Scientist: The surface this minibinder covers on acylphosphatase runs from a positively charged helix, across a glycine-rich loop, to a hydrophobic patch.

The target is: MTVRVLVSGFVQGVGFRHFIKSNAQSLNIKGWVKNLPDGKVEAMLHGDEEKIEHLIAICKKGPFLSEVEDMRVEKIKSAEAFEKFEIIHS

The 64-residue starting binder is: NNESEEELEEDRDLIDMFIEMLQKAIQILNDPDATVAQLEMAIKILAFVRVEMERFLRRKRAQQ

A model of the two together, with the target as the first chain:
């Protein structure tokens, strides 16, 4: 299963990308996460459906200093192969 | 080996996280209209980064 997640709020500069990567690795989820120019965080999550649902619930809370205001999840029909979870830097 | 490369990537990710968070604190301090709440957030960022950098340093020392 593959989903794209878009996180809005006070979510950049608070360790959100590292938070997602650490939890994704613990759940054996592959993909990536990056900061967008508009202040949002975007992630691609590939793995077991139950594990992805768990990571989404974790992300709704966010790391300690974050304030998640909105989260959009889109199921991706065709998934590219992912061998690890990586943080994409600008 | 792959464990060594993954460990170096994790270290780089952590350092990049520290830098990004410190840059956010600097951004708040440079804003002449920063509110008390924003300045309190900058203090929280600094406190969090200090704790996490100390944990990082302890791990690095244990690897020597």
């Amino acid at each position: 299963m593959t989903v794209r997640v878009l996180v809005s709020g006070f979510v950049q500069g608070v360790g959100f990308r590292h938070f997602i990567k650490s939890n994704a690795q613990s759940l054996n989820i592959k993909g990536w996460v990056k900061n967008l120019p508009d202040g949002k965080v975007e992630a691609m999550l590939h793995g077991d459906e139950e594990k992805i649902e768990h990571l989404i619930a974790i992300c709704k809370k966010g790391p300690f200093l974050s304030e998640v205001e909105d989260m959009r999840v889109e199921k991706i029909k065709s998934a590219e192969a992912f061998e690890k979870f990586e943080i994409i830097h600008s | 080996n792959n464990e060594s490369e993954e460990e170096l990537e994790e270290d780089r990710d952590l350092i990049d996280m520290f830098i990004e968070m410190l840059q956010k604190a600097i951004q708040i301090l440079n804003d002449p209209d920063a509110t008390v709440a924003q300045l309190e957030m900058a203090i929280k960022i600094l406190a969090f980064v200090r704790v996490e950098m100390e944990r990082f340093l302890r791990r690095k020392r244990a690897q020597q």

Colleague: The binder's first helix follows the charged helix and loop, while its second covers the patch. All structures and binding effects here come from computed complexes, not measurements. Mutations are always in the binder, made on the best design so far, the template.

Scientist: Binder Glu10 grazes target Gln25, Met17 rests on target Gly15 and His18, and Lys24 on target Phe10 and Gly13. What happens to affinity with E10W/M17V/K24E?

Colleague: Predicted affinity falls sharply, and no reliable pose emerges. Valine may lack methionine's reach, though any of the three could be responsible.

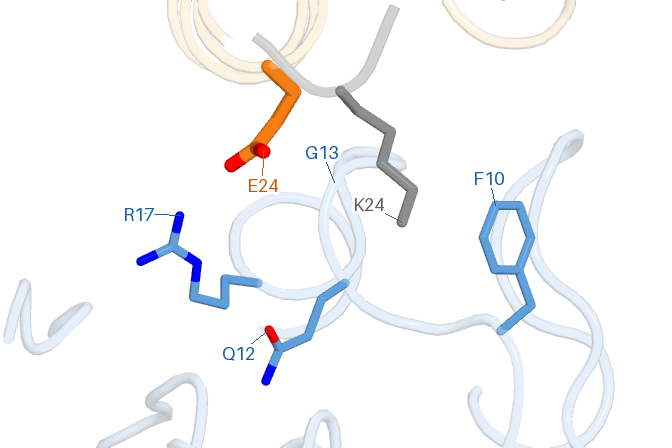
K24E near target Phe10 and Gly13, with the old side chain gray, the new one orange and target residues blue. Each close-up shows one of several predicted models, with close polar atoms joined by dashes; a bond that most other predictions lack is treated as absent in the text.

Scientist: Binder Asp13 pairs with target Lys21 and touches Ile87; Met41 and Lys44 meet target Leu65, Met41 also Phe10. Does D13L/M41A/K44M enhance binding?

Colleague: No, it reduces predicted binding. Leu13 makes a backbone hydrogen bond to target His18, Ala41 keeps only target Phe10, and Met44 moves to target Phe64. Losing the salt bridge may loosen the first helix, where other contacts also disappear.

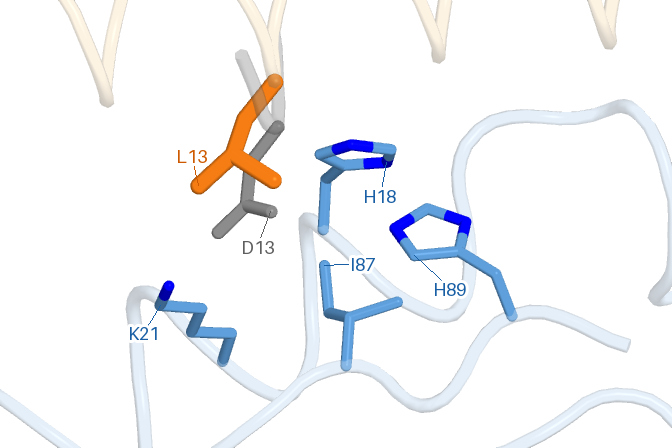
D13L beside target His18, Lys21 and Ile87.

Scientist: Binder Glu40 has no steady partner, while Met41 sits on target Phe10 and Leu65. Does E40K/M41K strengthen the hold?

Colleague: Yes, modelled binding strengthens, and this becomes the template. Lys41 keeps target Phe10, hydrogen-bonds to the Leu65 backbone and forms a salt bridge with Glu67. Its long, charge-tipped chain seems suited to a hydrophobic patch with an acidic rim. Lys40 stays unengaged but may contribute too.

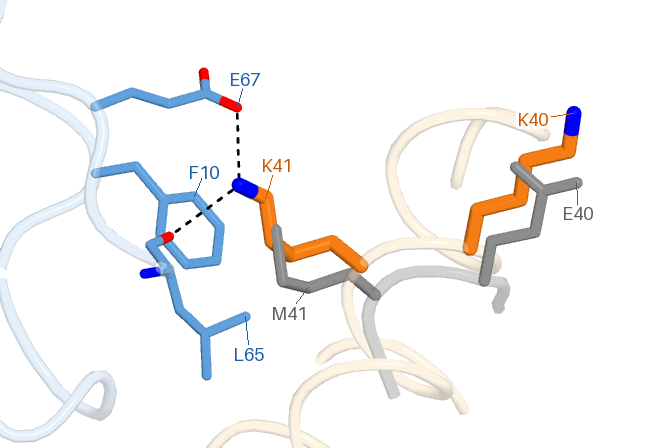
E40K/M41K with target Phe10, Leu65 and Glu67.

Scientist: R12N/M21E/K41Y replaces that Lys41, the unengaged Arg12, and Met21, which touches target Val14. Does it improve or worsen binding?

Colleague: It greatly worsens predicted binding, leaving the placement uncertain. Burying a charge against valine is probably costly, and tyrosine cannot form the salt bridge.

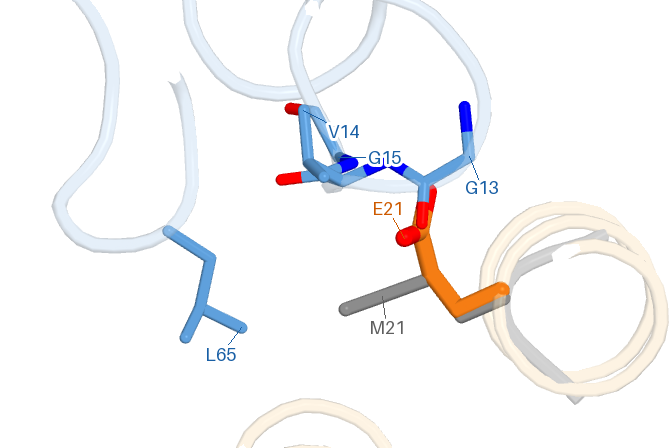
M21E, laid onto the template's pose, near target Val14 and Leu65.

Scientist: Binder Asp16 leans on target His89, and Lys24 on target Phe10 and Gly13. How does affinity respond to D16T/K24Y?

Colleague: Computed affinity drops steeply. Thr16 only brushes target His18 and His89, and Tyr24 loses target Phe10. Binder Glu20 and Lys41 lose their bonds to target Asn35 and Glu67, suggesting a shift in both helices.

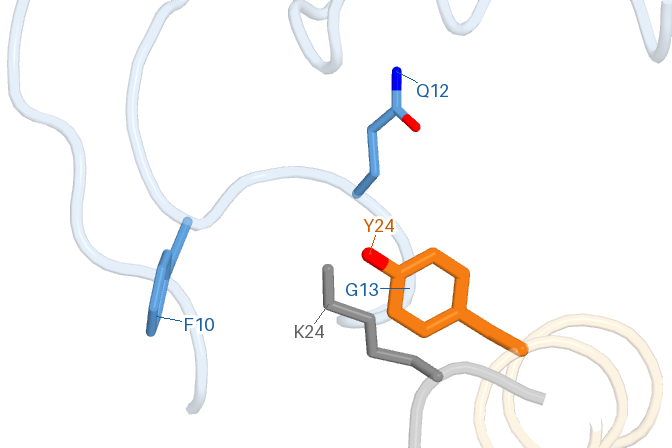
K24Y beside target Phe10, Gln12 and Gly13.

Scientist: L14W/K24Q/D33K changes Lys24 again, plus Leu14, against target His18, and Asp33, in a loop without steady contacts. Is binding enhanced?

Colleague: No, predicted binding is reduced. Trp14 and Gln24 keep the old partners, and Lys33 finds none. Binder Glu9 swaps target Lys21 for Lys84 and approaches Glu86, which may repel it.

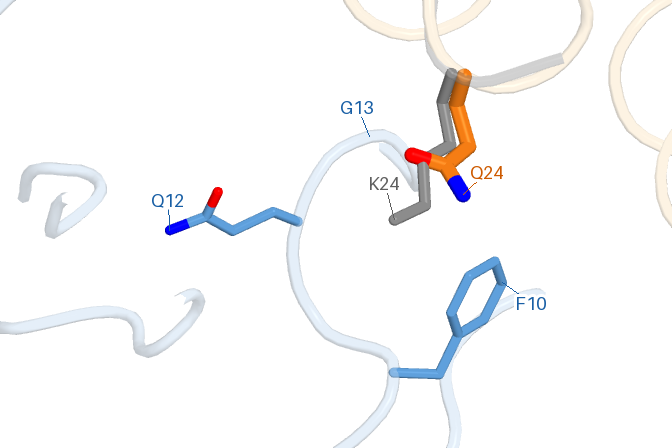
K24Q near target Phe10 and Gly13.

Scientist: Binder Met21 touches target Val14, Lys41 pairs with target Glu67, and Lys44 now just skims target Leu65. Does M21I/K41L/K44E strengthen the grip?

Colleague: No, modelled binding gets much weaker, with no dependable pose. Removing both lysines and adding an acid plausibly suits the area around target Glu67 poorly.

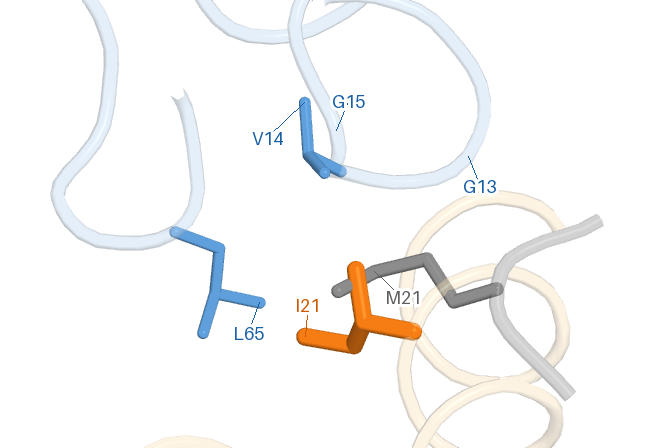
M21I with target Val14 and Leu65.

Scientist: Does R12G/L14G/K24A improve or worsen binding? Arg12 is free, Leu14 meets target His18, and Lys24 target Phe10 and Gly13.

Colleague: The prediction is far worse, and the binder finds no clear position. The small replacements offer little packing surface, and glycines probably destabilize the helix.

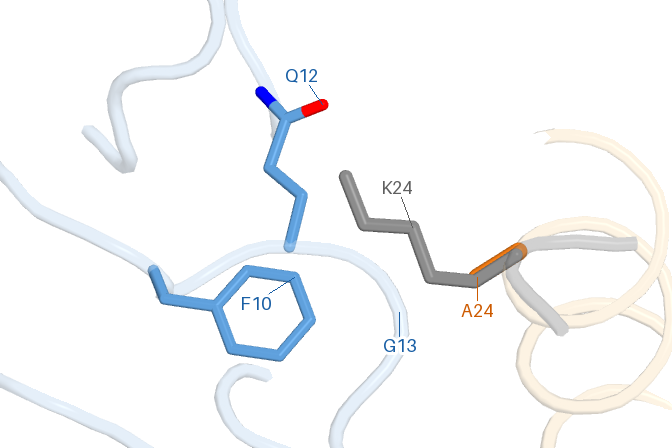
K24A beside target Phe10 and Gly13.

Scientist: Binder Asp13 contacts target Lys21 and Ile87, Leu14 touches target His18, and Ile45 grazes target Gly13 and Leu65. What does D13N/L14K/I45M do to affinity?

Colleague: Predicted affinity falls. Met45 settles on target Phe10 and Leu65, but Lys14 disengages and Asn13 has only a backbone hydrogen bond to target His18. The lost charge pairing may outweigh the added packing.

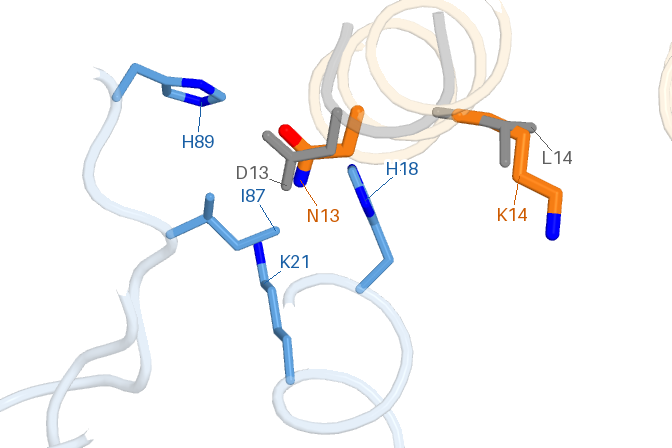
D13N/L14K near target His18, Lys21 and Ile87.

Scientist: D13N/K44I/F48Y alters the same Asp13, along with Phe48, which rests on target Leu65, and Lys44, which skims it. Does it enhance binding?

Colleague: No, computed binding is greatly reduced. Ile44 and Tyr48 both contact target Leu65, and Asn13 hydrogen-bonds to target His89. However, target Lys21 loses its bridges to binder positions 9 and 13, a likely cost.

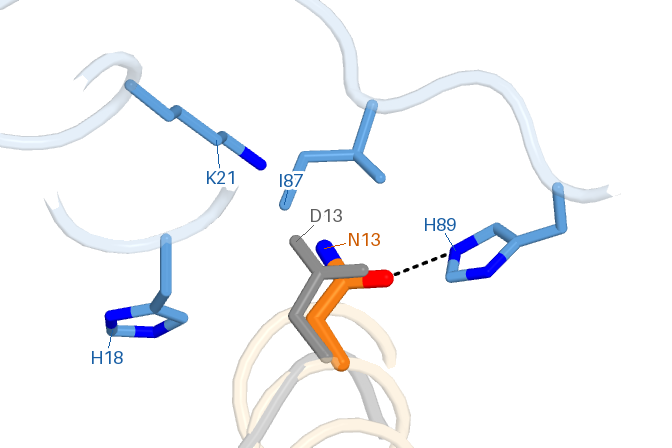
D13N with target Lys21 and His89.

Scientist: Binder Glu9 and Asp13 pair with target Lys21, and Lys41 with target Glu67. Does E9K/D13E/K41Q strengthen binding?

Colleague: No, it is predicted to be far weaker. Glu13 keeps its bridge, but Lys9 sits near the like-charged target Lys84, and Gln41 loses target Glu67 while retaining Phe10 and Leu65. Charge matching appears to suffer at both ends.

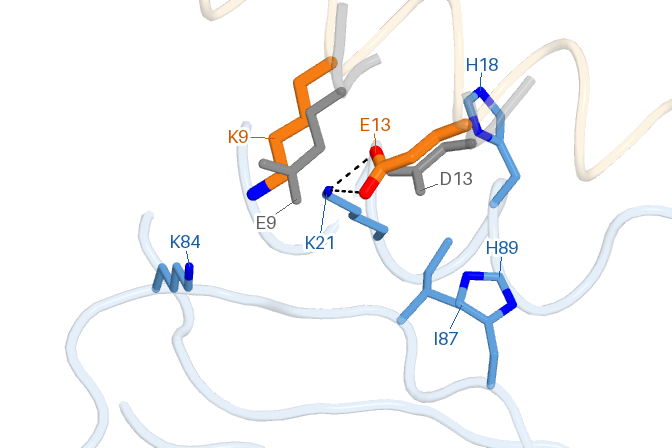
E9K/D13E near target Lys21 and Lys84.

Scientist: Binder Glu20 engages target Gly13, Arg17 and Asn35, loop residue Thr35 is free, and Phe48 covers target Leu65. Does E20D/T35S/F48V improve or worsen binding?

Colleague: It improves predicted binding and becomes the template. Asp20 keeps the bridge to target Arg17 and hydrogen-bonds to the Gly13 backbone, Val48 still touches target Leu65, and Ser35 stays free. Binder Glu9 gains target Lys84, and Asp13 gains target His89. Shorter side chains may seat the binder closer, although no mutation is isolated.

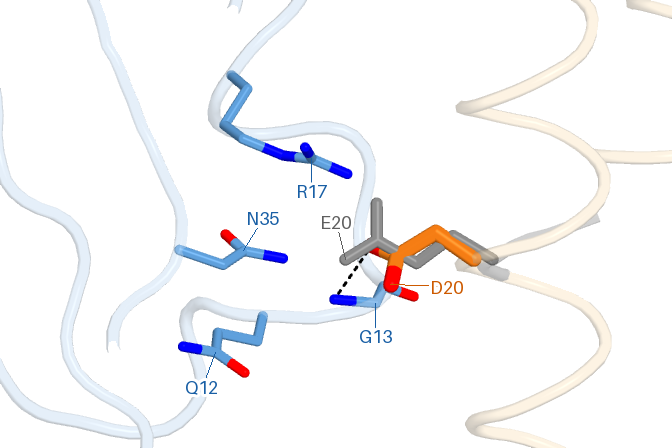
E20D beside target Gly13, Arg17 and Asn35.

Scientist: D13T/M17Q/D20G replaces the acids facing target Lys21 and Arg17, and the methionine on target Gly15 and His18. What happens to affinity?

Colleague: Expected affinity plunges, with no trustworthy pose. The first helix presumably loses salt bridges and hydrophobic packing together.

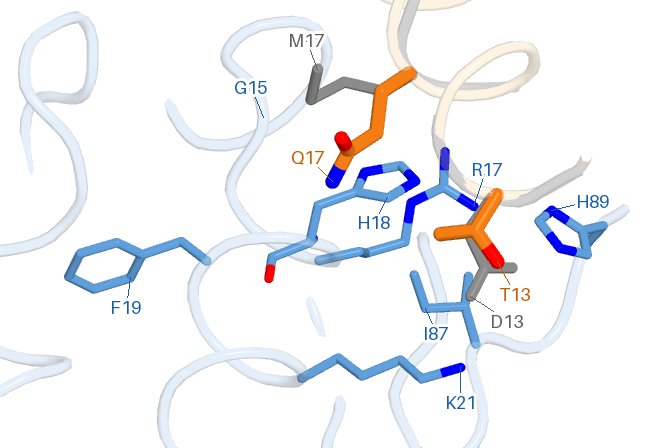
D13T/M17Q, laid onto the template's pose, near target Gly15, His18 and Lys21.

Scientist: Binder Leu14 now only brushes target His18, Phe18 has no steady partner, and Lys44 skims target Leu65. Does L14H/F18I/K44M enhance binding?

Colleague: Yes, it enhances modelled binding, and all three carry forward. His14 and Ile18 make no steady contact, while Met44 lies against target Phe64 and Leu65. Binder Arg12, Asp20 and Ile45 gain target His89, Asn35 and Leu65 respectively. Methionine plausibly suits the hydrophobic patch; its earlier appearance came with D13L/M41A, which may have masked a benefit.

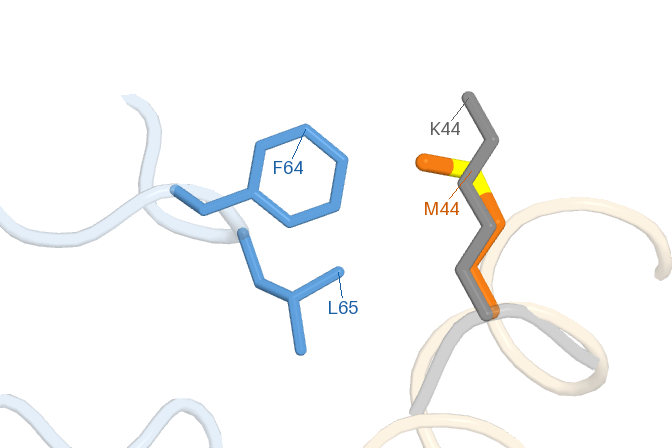
K44M with target Phe64 and Leu65.

Scientist: Binder Glu7 and Met53 are unengaged, and Lys24 lies on target Phe10 and Gly13. Does E7Q/K24Q/M53R tighten the hold?

Colleague: No, predicted binding stays roughly where it is, so the template stands. Gln7 and Arg53 remain free. Gln24 keeps the packing and hydrogen-bonds to the backbone of target Gln12, suggesting that position 24 needs no charge.

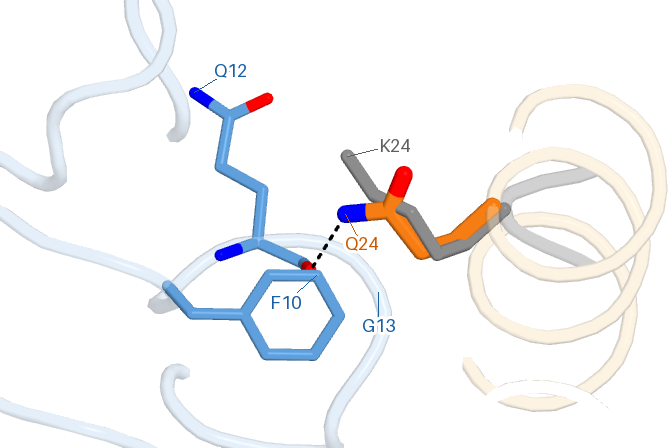
K24Q beside target Phe10, Gln12 and Gly13.

Scientist: Binder Asp13 and Asp20 pair with target Lys21 and Arg17, flanking Met17 on target Gly15 and His18. Does D13Q/M17F/D20E improve or worsen binding?

Colleague: It worsens computed binding severely, and the pose is unresolved. Earlier templates accommodate Glu20, so the neutralized position 13 or the bulky Phe17 seems the likelier cause.

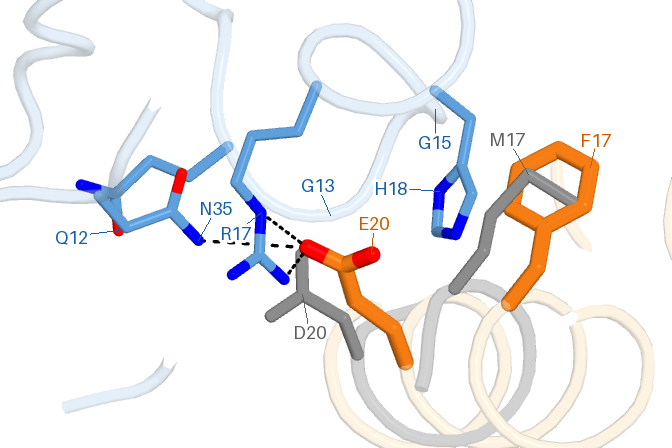
M17F/D20E near target Gly15, Arg17, His18 and Asn35.

Scientist: Binder Asp13 holds target Lys21, Ile87 and His89, Asp16 now bonds with target Arg17 and His89, and Val48 touches target Leu65. Where does affinity go with D13Y/D16N/V48Y?

Colleague: Far down in the prediction, without a convincing pose. Stripping two acids from opposite a basic surface is a plausible reason, and the tyrosines may also crowd it.

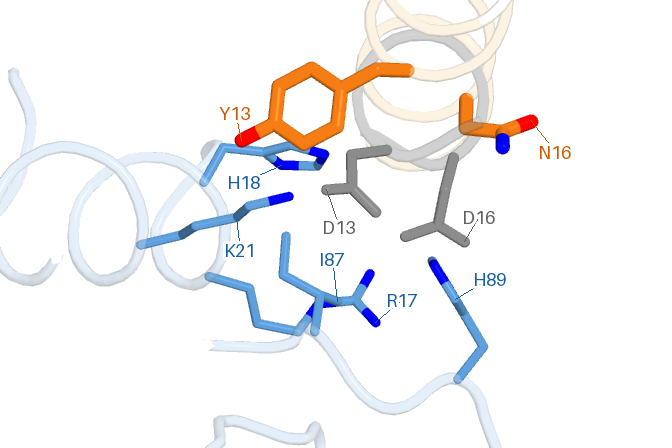
D13Y/D16N with target Arg17, Lys21 and His89.

Scientist: R12S/D13W changes that Asp13 and Arg12, which rests on target His89. Does it enhance binding?

Colleague: No, it sharply reduces predicted binding. Ser12 disengages, and Trp13 lies against target His18, Lys21 and Ser22. Binder Glu9 and Asp16 lose their salt bridges too, so aromatic packing apparently cannot replace the charged network.

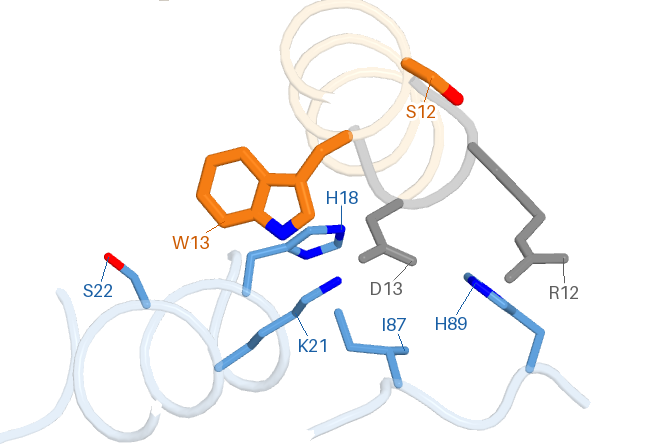
R12S/D13W near target His18, Lys21, Ser22 and His89.

Scientist: Neither binder Ile15 nor Glu52 touches the target consistently. Does I15S/E52Q strengthen binding?

Colleague: No, modelled binding is about the same, and the template stays. Both replacements remain out of contact, which probably explains the tolerance, although binder Ile45 slips off target Leu65.

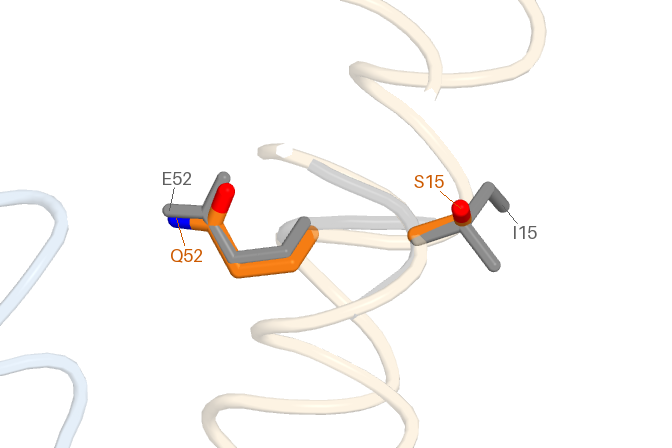
I15S/E52Q, with no target residue close enough to draw.

Scientist: Which design comes out best overall?

Colleague: The one combining E40K/M41K, E20D/T35S/F48V and L14H/F18I/K44M. It is predicted to bind far better than the start, with a confidently modelled interface.

Its sequence is: NNESEEELEEDRDHIDMIIDMLQKAIQILNDPDASVAQLKKAIMILAVVRVEMERFLRRKRAQQ

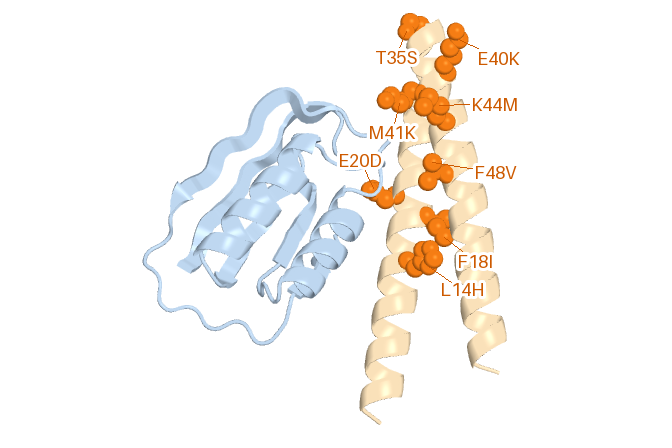
The final complex, with the target pale blue, the binder pale orange and side chains that differ from the start as orange spheres.

Scientist: What does this target want from a binder?

Colleague: On the first helix, the predictions favor a stripe of acids: Glu9 and Asp13 facing target Lys21, and Asp16 and Asp20 facing target Arg17. Alongside, they favor flexible Met17 and Met21 over target Gly15 and Val14, and lysine or glutamine at 24 against target Phe10.

On the second helix, they favor Lys41 reaching target Glu67, with hydrophobic Met44, Ile45 and Val48 covering the target patch of Phe10, Phe64 and Leu65.

They disfavor replacing binder Asp13, Met17, Met21 or Lys41, putting positive charge at 9, or introducing glycine into the first helix. Since every mutant combines mutations, each single-position preference remains an inference.